Client: This site on dihydrodipicolinate reductase from Rhodobacterales sets greasy and aromatic side chains beside arginines and aspartates. How does a nanobody cover the first kind while accommodating the charges?

The target is: MFTTLRLGLAACLTAMLPAMAAAELAKLDSRSGFVTAVAGKTLAIPLYGIRLQVSGDGKIRGKAVGRPVKGDWTWQGGFFCRTLFWGEREFPYNCQRVDLGGDTIRFTSDRGAGRSADFDLR

The starting nanobody is: DVQLVESGGGVVQPGGSLRLSCVASGYSVRSYDHGWYRQAPGKEREKVAHIIIFGMTDYADSAKGRFTISRDESKNTVYLQMNSLRPEDTAAYYCRASDYRTRAEYWGQGTLVTVSS

Computed backbone of the complex, before any changes:
Amino acid sequence: MFTTLRLGLAACLTAMLPAMAAAELAKLDSRSGFVTAVAGKTLAIPLYGIRLQVSGDGKIRGKAVGRPVKGDWTWQGGFFCRTLFWGEREFPYNCQRVDLGGDTIRFTSDRGAGRSADFDLR
Amino acid sequence: DVQLVESGGGVVQPGGSLRLSCVASGYSVRSYDHGWYRQAPGKEREKVAHIIIFGMTDYADSAKGRFTISRDESKNTVYLQMNSLRPEDTAAYYCRASDYRTRAEYWGQGTLVTVSS
């Protein structure tokens, strides 16, 4: 009798399964937390053919939309600040808000006011 | 609601130029990916040019060096500049917008380009 009555809580447990797959993103506030998140990982957007590596020595390297990427970054005031080149094209200095959850890292340009990009961490 | 309206097609001689326009409404062009596609009679629709939200571009081999995709955020418009046109460029040209996060996609009605003597 009691076990049957509480199978209704199993429905609540079933409703939680999709949430286990969803990443809740939280702001990264520190350089060390950022480096821990990206070290040894590939940041990817597979749809665009983007695969980048961001290293603790302040370098960005990889490939995007068929061309090489090279760049430099620093952590300033809780933001990821970077300059990078896509082939010969410069993407100028921009400081970005960083959020992390699960295997997703989000960069939001203009200190969080601009457009966002979500990368898979692999 | 998202709408895309193409214009700028027409009849032009080989070696000529046209600029196609795709005026967007219901969203900002800076926030979506865009592409130009074409379909000649009896053929499948094919990609011509693509620009992602970051401004990086990609072209079909047939378009490289002749066509340029661009966008103007102030006019909420995406362009295809077509130079050195050839008879094989004759097709209906379509603007495509997509949101890479949701995979939603939107198409315009198309604009006709005819390249002939």

Consultant: All structures and outcomes here are computed, with changes judged by scoring a predicted interface rather than by experiment. Numbering runs sequentially along each chain, not by an antibody scheme.

At the start, binder Asp33, Ile52, Phe54 and Tyr100 gather around target Tyr48. Binder Met56 lies against target Ala64, Val65, Trp86 and Phe91, while binder Arg30, Arg71 and Glu73 sit near target Arg115.

Client: What comes of giving the binder glutamate in place of Ile52, tyrosine in place of Phe54 and arginine in place of Thr57 in CDR2, plus methionine in place of Tyr100 in CDR3?

Consultant: The calculation strongly disfavors it. Three of the replaced residues touch target Tyr48, so adding polarity and removing a ring there may spoil the packing. The design cannot be placed reliably, and no single change can be blamed.

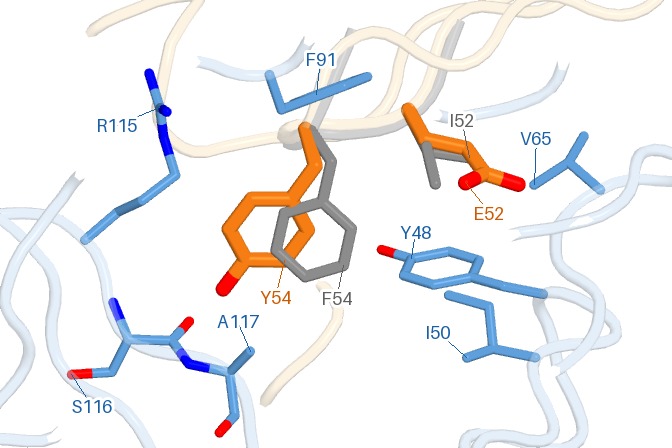
Tyrosine in place of Phe54 and glutamate in place of Ile52, overlaid on the earlier pose, with old side chains gray, new ones orange and target residues, including Tyr48, blue. Only one of the repeated predictions is pictured each time, with dashes for its possible hydrogen bonds; the text follows the consensus of the predictions, so the two can differ.

Client: And alanine in place of Met56 in CDR2, with glycine in place of Arg103 in CDR3?

Consultant: The modelled interface deteriorates sharply, leaving no trustworthy pose. Arg103 only grazes target Leu47, so the likelier cause is that alanine is too short to cover methionine's hydrophobic patch.

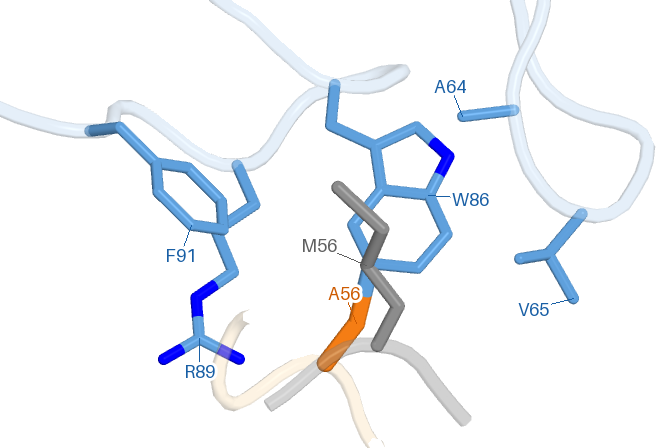
Alanine in place of Met56, with target Ala64, Val65, Trp86 and Phe91.

Client: What about phenylalanine in place of Ile53 and leucine in place of Phe54, both in CDR2?

Consultant: This is superior by the score and becomes the best design so far, so both changes carry forward. Ile53 hardly reaches the target, whereas Phe53 rests on its Tyr48, Arg115 and Ala117. Leu54 makes lighter contact than the ring it replaces, and binder Arg30 gains a salt bridge to target Asp110. Shifting the ring may help because a flat face suits both tyrosine and arginine.

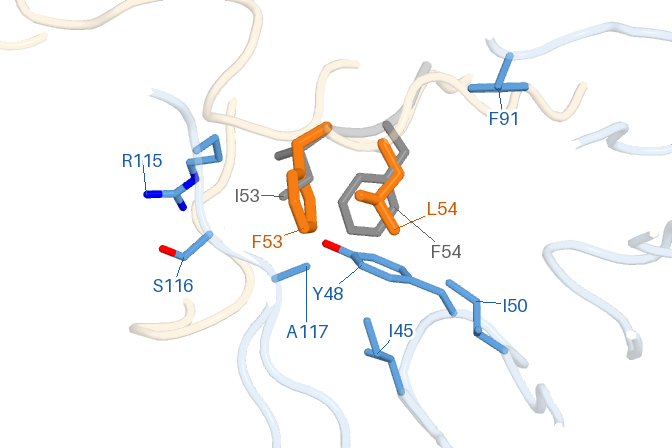
Phenylalanine in place of Ile53 and leucine in place of Phe54, with target Tyr48, Arg115 and Ala117.

Client: How about tyrosine in place of Arg30 in CDR1, with methionine in place of Phe53?

Consultant: The pair is disfavored. Tyr30 leans on target Arg115 but gives up arginine's bonds to target Ser109 and Asp110. Met53 keeps only target Ala117, and binder Arg101 loses its salt bridge to target Asp118. Either change could be responsible.

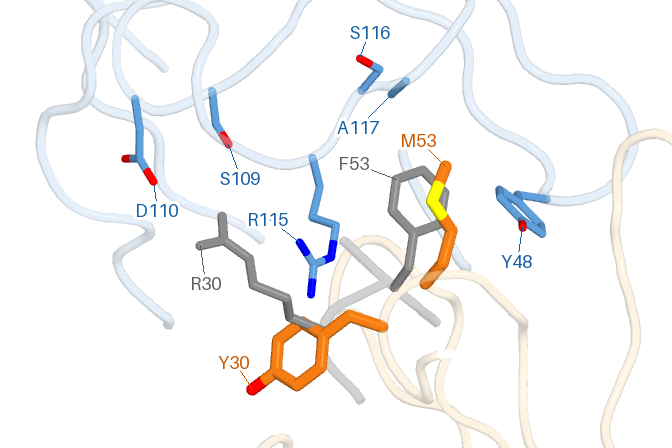
Tyrosine in place of Arg30 and methionine in place of Phe53, with target Asp110, Arg115 and Ala117.

Client: Suppose we take glutamate in place of Arg30, and asparagine in place of Asp58 in CDR2?

Consultant: The score is essentially level, and neither is kept. Glu30 loses the bonds to target Ser109 and Asp110, while position 58 skims target Val65 either way. Arg30's salt bridge seems dispensable, unless the changes offset each other.

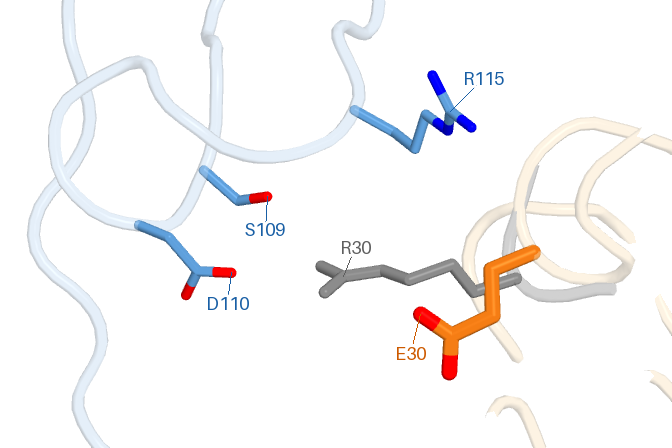
Glutamate in place of Arg30, with target Ser109, Asp110 and Arg115.

Client: And serine in place of Arg30, with isoleucine in place of Phe53?

Consultant: That is inferior by the score. Ser30 touches target Arg115, which also gains a salt bridge from binder Glu73, but Ile53 only brushes the surface. Since Arg30 appears replaceable, the missing ring is the stronger suspect.

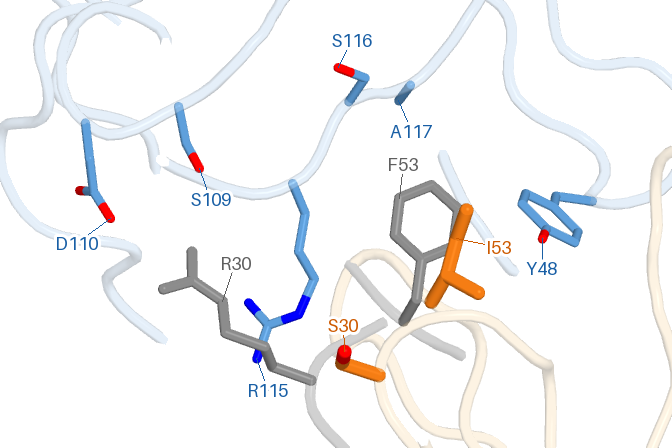
Serine in place of Arg30 and isoleucine in place of Phe53, with target Tyr48, Asp110 and Arg115.

Client: What of glutamine in place of Arg30 and tyrosine in place of Ser31 in CDR1, with methionine in place of Ile52 and tryptophan in place of Phe53?

Consultant: The modelled interface deteriorates greatly. Tyr31 loses serine's contact with target Arg115, yet Gln30 touches that arginine, Met52 reaches target Ile50, and Trp53 hydrogen-bonds with target Arg115 and Ser116. The contacts do not explain so large a drop, though the added bulk may fit poorly.

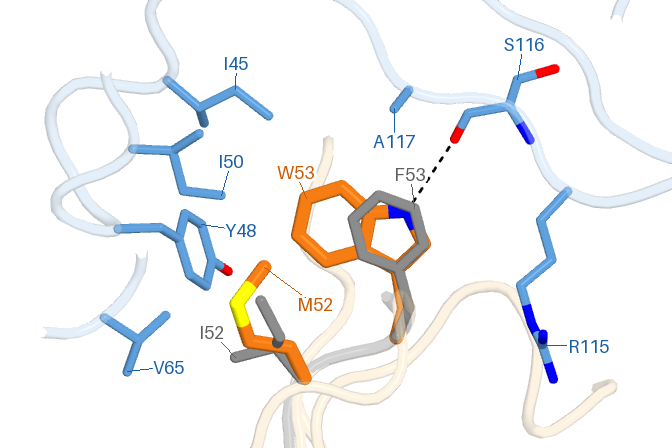
Tryptophan in place of Phe53 and methionine in place of Ile52, with target Tyr48, Ile50 and Arg115.

Client: How does threonine in place of Ile52 fare, with leucine in place of Asp99 in CDR3?

Consultant: It is far inferior by the score. Thr52 still meets target Tyr48, but with a smaller, more polar side chain that may cover the ring less well. Leu99 loses aspartate's faint contact with target Arg115, and binder Arg30 parts from target Asp110. Neither change is isolated.

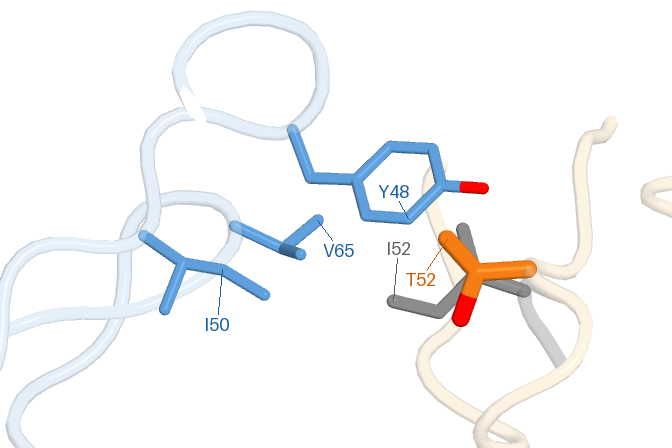
Threonine in place of Ile52, with target Tyr48, Ile50 and Val65.

Client: Consider phenylalanine in place of Asp33 in CDR1, tyrosine in place of Phe53, glutamate in place of Met56 and valine in place of Thr57.

Consultant: The calculation heavily disfavors this set and finds no dependable pose. Phenylalanine cannot reproduce Asp33's hydrogen bond to target Tyr48, and glutamate would bring a charge to target Val65, Trp86 and Phe91. Both are plausible costs.

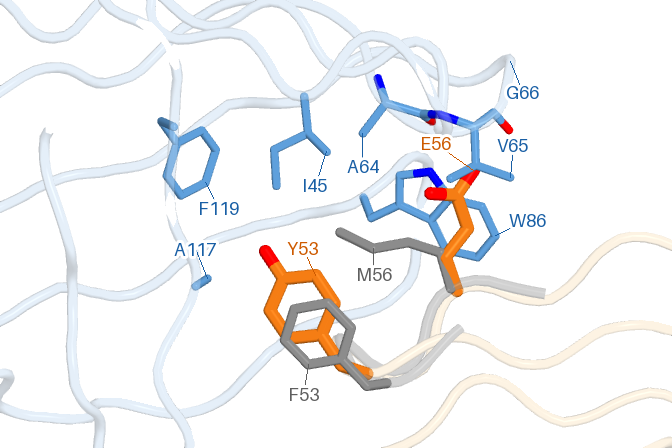
Tyrosine in place of Phe53 and glutamate in place of Met56, overlaid on the earlier pose, with target Val65, Trp86 and Ala117.

Client: What about tyrosine in place of Ile52, histidine in place of Leu54, isoleucine in place of Met56 and aspartate in place of Tyr100?

Consultant: That design is much inferior by the score, and its placement is uncertain. Tyr100 covers target Ile45, Leu47 and Tyr48, a surface unlikely to welcome aspartate, though the other changes may hurt too.

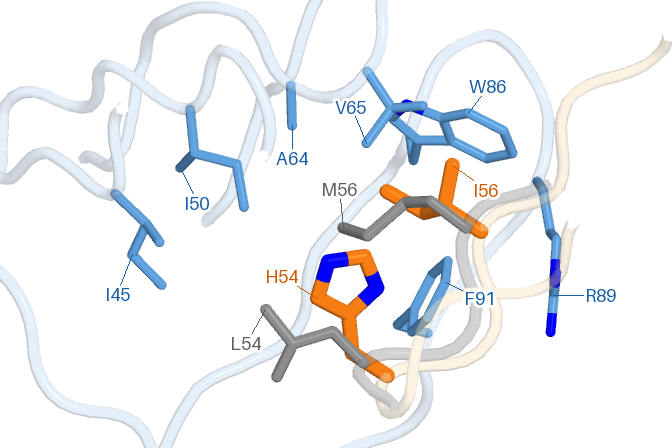
Histidine in place of Leu54 and isoleucine in place of Met56, overlaid on the earlier pose, with target Ile50, Trp86 and Phe91.

Client: And isoleucine in place of Phe53, with asparagine in place of Asp99?

Consultant: The modelled interface deteriorates. Ile53 touches target Ala117 and makes a backbone hydrogen bond to target Arg115, but the packing against target Tyr48 is gone. Asn99 has no lasting partner. Both returns to isoleucine lose ground, which suggests that the ring matters.

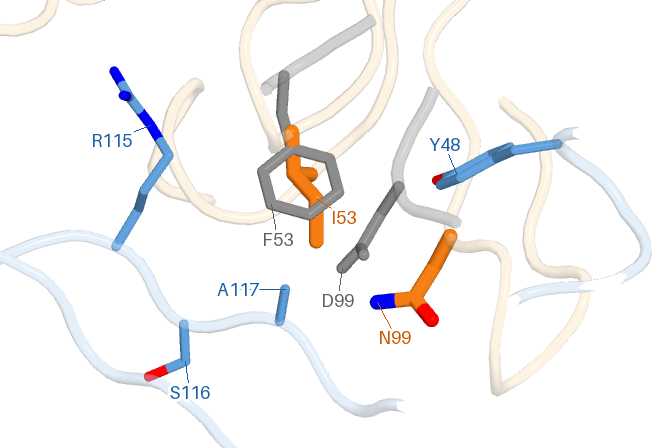
Isoleucine in place of Phe53 and asparagine in place of Asp99, with target Tyr48, Arg115 and Ala117.

Client: Suppose we use valine in place of Phe53, phenylalanine in place of Met56, glutamate in place of Asp99 and threonine in place of Tyr100?

Consultant: It is strongly disfavored, with no credible pose to inspect. Two rings that flank target Tyr48 disappear, and a rigid ring replaces flexible methionine beside target Trp86. Any of these could upset the fit.

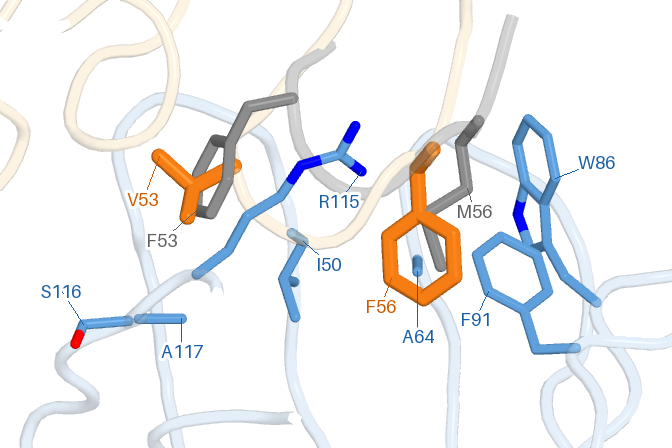
Phenylalanine in place of Met56 and valine in place of Phe53, with target Trp86, Phe91 and Arg115.

Client: What happens with leucine in place of Met56 and isoleucine in place of Tyr100?

Consultant: The modelled interface deteriorates severely, and the binder has no reliable position. Both replacements are hydrophobic, so greasiness alone seems insufficient. Methionine's reach toward target Trp86, tyrosine's ring against target Tyr48, or both may be needed.

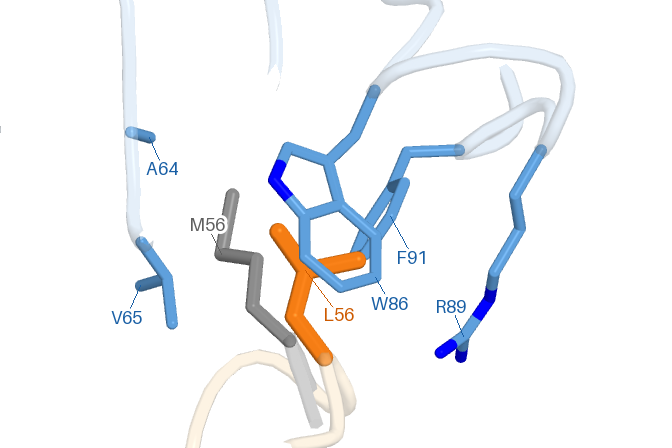
Leucine in place of Met56, overlaid on the earlier pose, with target Val65, Trp86 and Phe91.

Client: How about threonine in place of Ser31, with tryptophan in place of Gly55 in CDR2?

Consultant: By the score it is far inferior. Trp55 keeps the backbone hydrogen bond to target Arg89 and adds contact with target Phe91. However, Thr31 eases away from target Arg115, and binder Arg101 loses its salt bridge to target Asp118. Glycine may permit a loop shape that tryptophan strains.

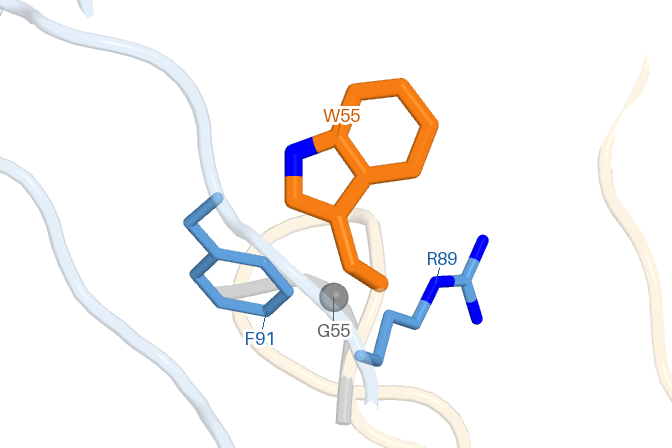
Tryptophan in place of Gly55, with target Arg89 and Phe91.

Client: And asparagine in place of Asp58, with isoleucine in place of Ser98 in CDR3?

Consultant: The calculation favors it, and both changes enter the best design so far. Position 58 still skims target Val65, and position 98 has no stable target contact before or after. Elsewhere, binder Arg103 now lies against target Leu47 and hydrogen-bonds to target Tyr48, while binder Arg30 rests on target Arg115. Ile98 may act indirectly by shaping CDR3, but it is never tested alone.

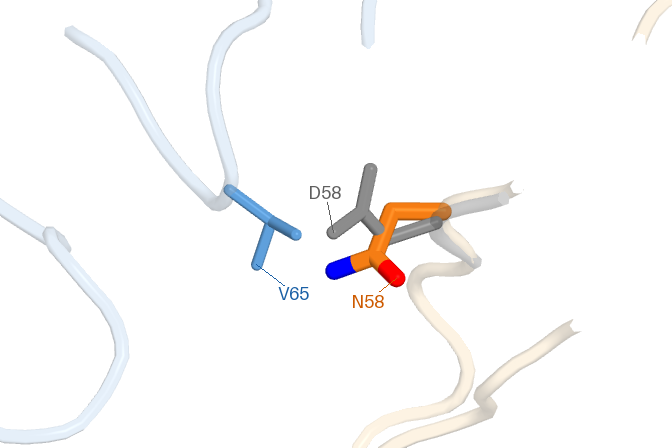
Asparagine in place of Asp58, with target Val65.

Client: What of glutamate in place of Arg30 and alanine in place of Tyr32, both in CDR1?

Consultant: The calculation is indifferent, so the best design so far stands. Glu30 trades a salt bridge with target Asp110 for one with target Arg115, perhaps an even exchange. Neither residue at position 32 holds a target contact.

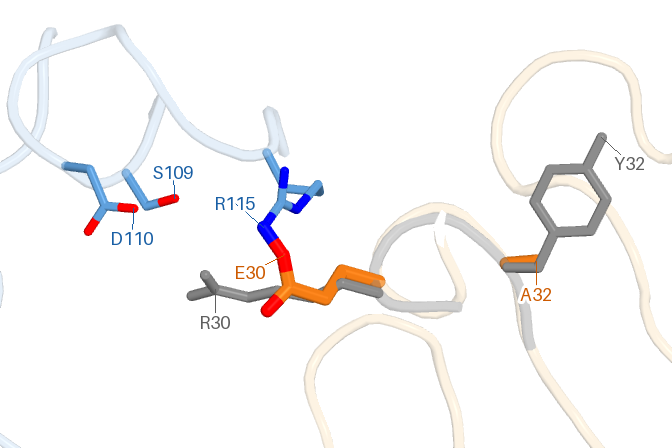
Glutamate in place of Arg30 and alanine in place of Tyr32, with target Asp110 and Arg115.

Client: And those same two changes, plus serine in place of Asn58 and tyrosine in place of Asp99?

Consultant: The modelled interface improves, and all four are kept. Glu30 touches target Arg115 without a salt bridge, Ser58 grazes target Val65 as asparagine does, and positions 32 and 99 still lack steady partners. Binder Tyr100 gains contact with target Ala117, and binder Arg101 a hydrogen bond to target Ser116. As the CDR1 pair alone is neutral, Ser58, Tyr99 or both probably tip the balance, perhaps by repositioning CDR3.

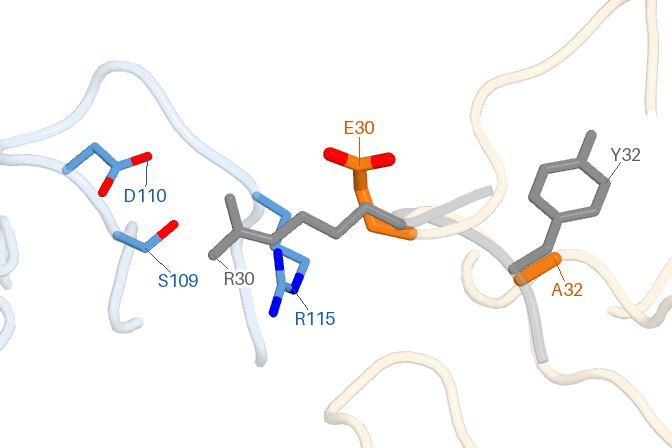
Glutamate in place of Arg30 and alanine in place of Tyr32, with target Ser109, Asp110 and Arg115.

Client: Where does that leave the nanobody?

Consultant: That design is the best overall, far superior to the start by the score, with a confidently predicted interface. It carries Glu30, Ala32, Phe53, Leu54, Ser58, Ile98 and Tyr99.

Its sequence is: DVQLVESGGGVVQPGGSLRLSCVASGYSVESADHGWYRQAPGKEREKVAHIIFLGMTSYADSAKGRFTISRDESKNTVYLQMNSLRPEDTAAYYCRAIYYRTRAEYWGQGTLVTVSS

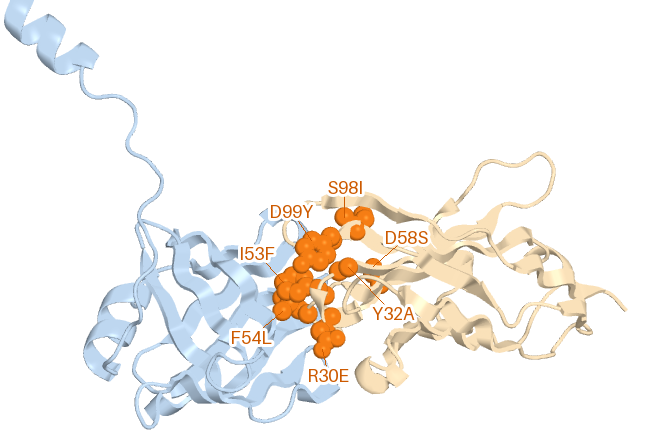
The final complex, with the target pale blue, the binder pale orange and side chains that differ from the start as orange spheres.

Client: So what does this target want from a binder?

Consultant: The predictions favor surrounding target Tyr48 with hydrophobic Ile52, the rings of Phe53 and Tyr100, and hydrogen bonds from Asp33 and Arg103. They favor flexible Met56 across target Val65, Trp86 and Phe91, Gly55 with its backbone bonded to target Arg89, and Arg101 paired with target Asp118. Binder position 30 accepts either charge, and residues with little direct contact, at 58, 98 and 99, are worth varying.

Because the changes come in groups, the cautions are inferences. The predictions argue against bulk at binder position 55, polar residues at 52, and replacing Phe53, Met56 or Tyr100, even with other hydrophobic side chains.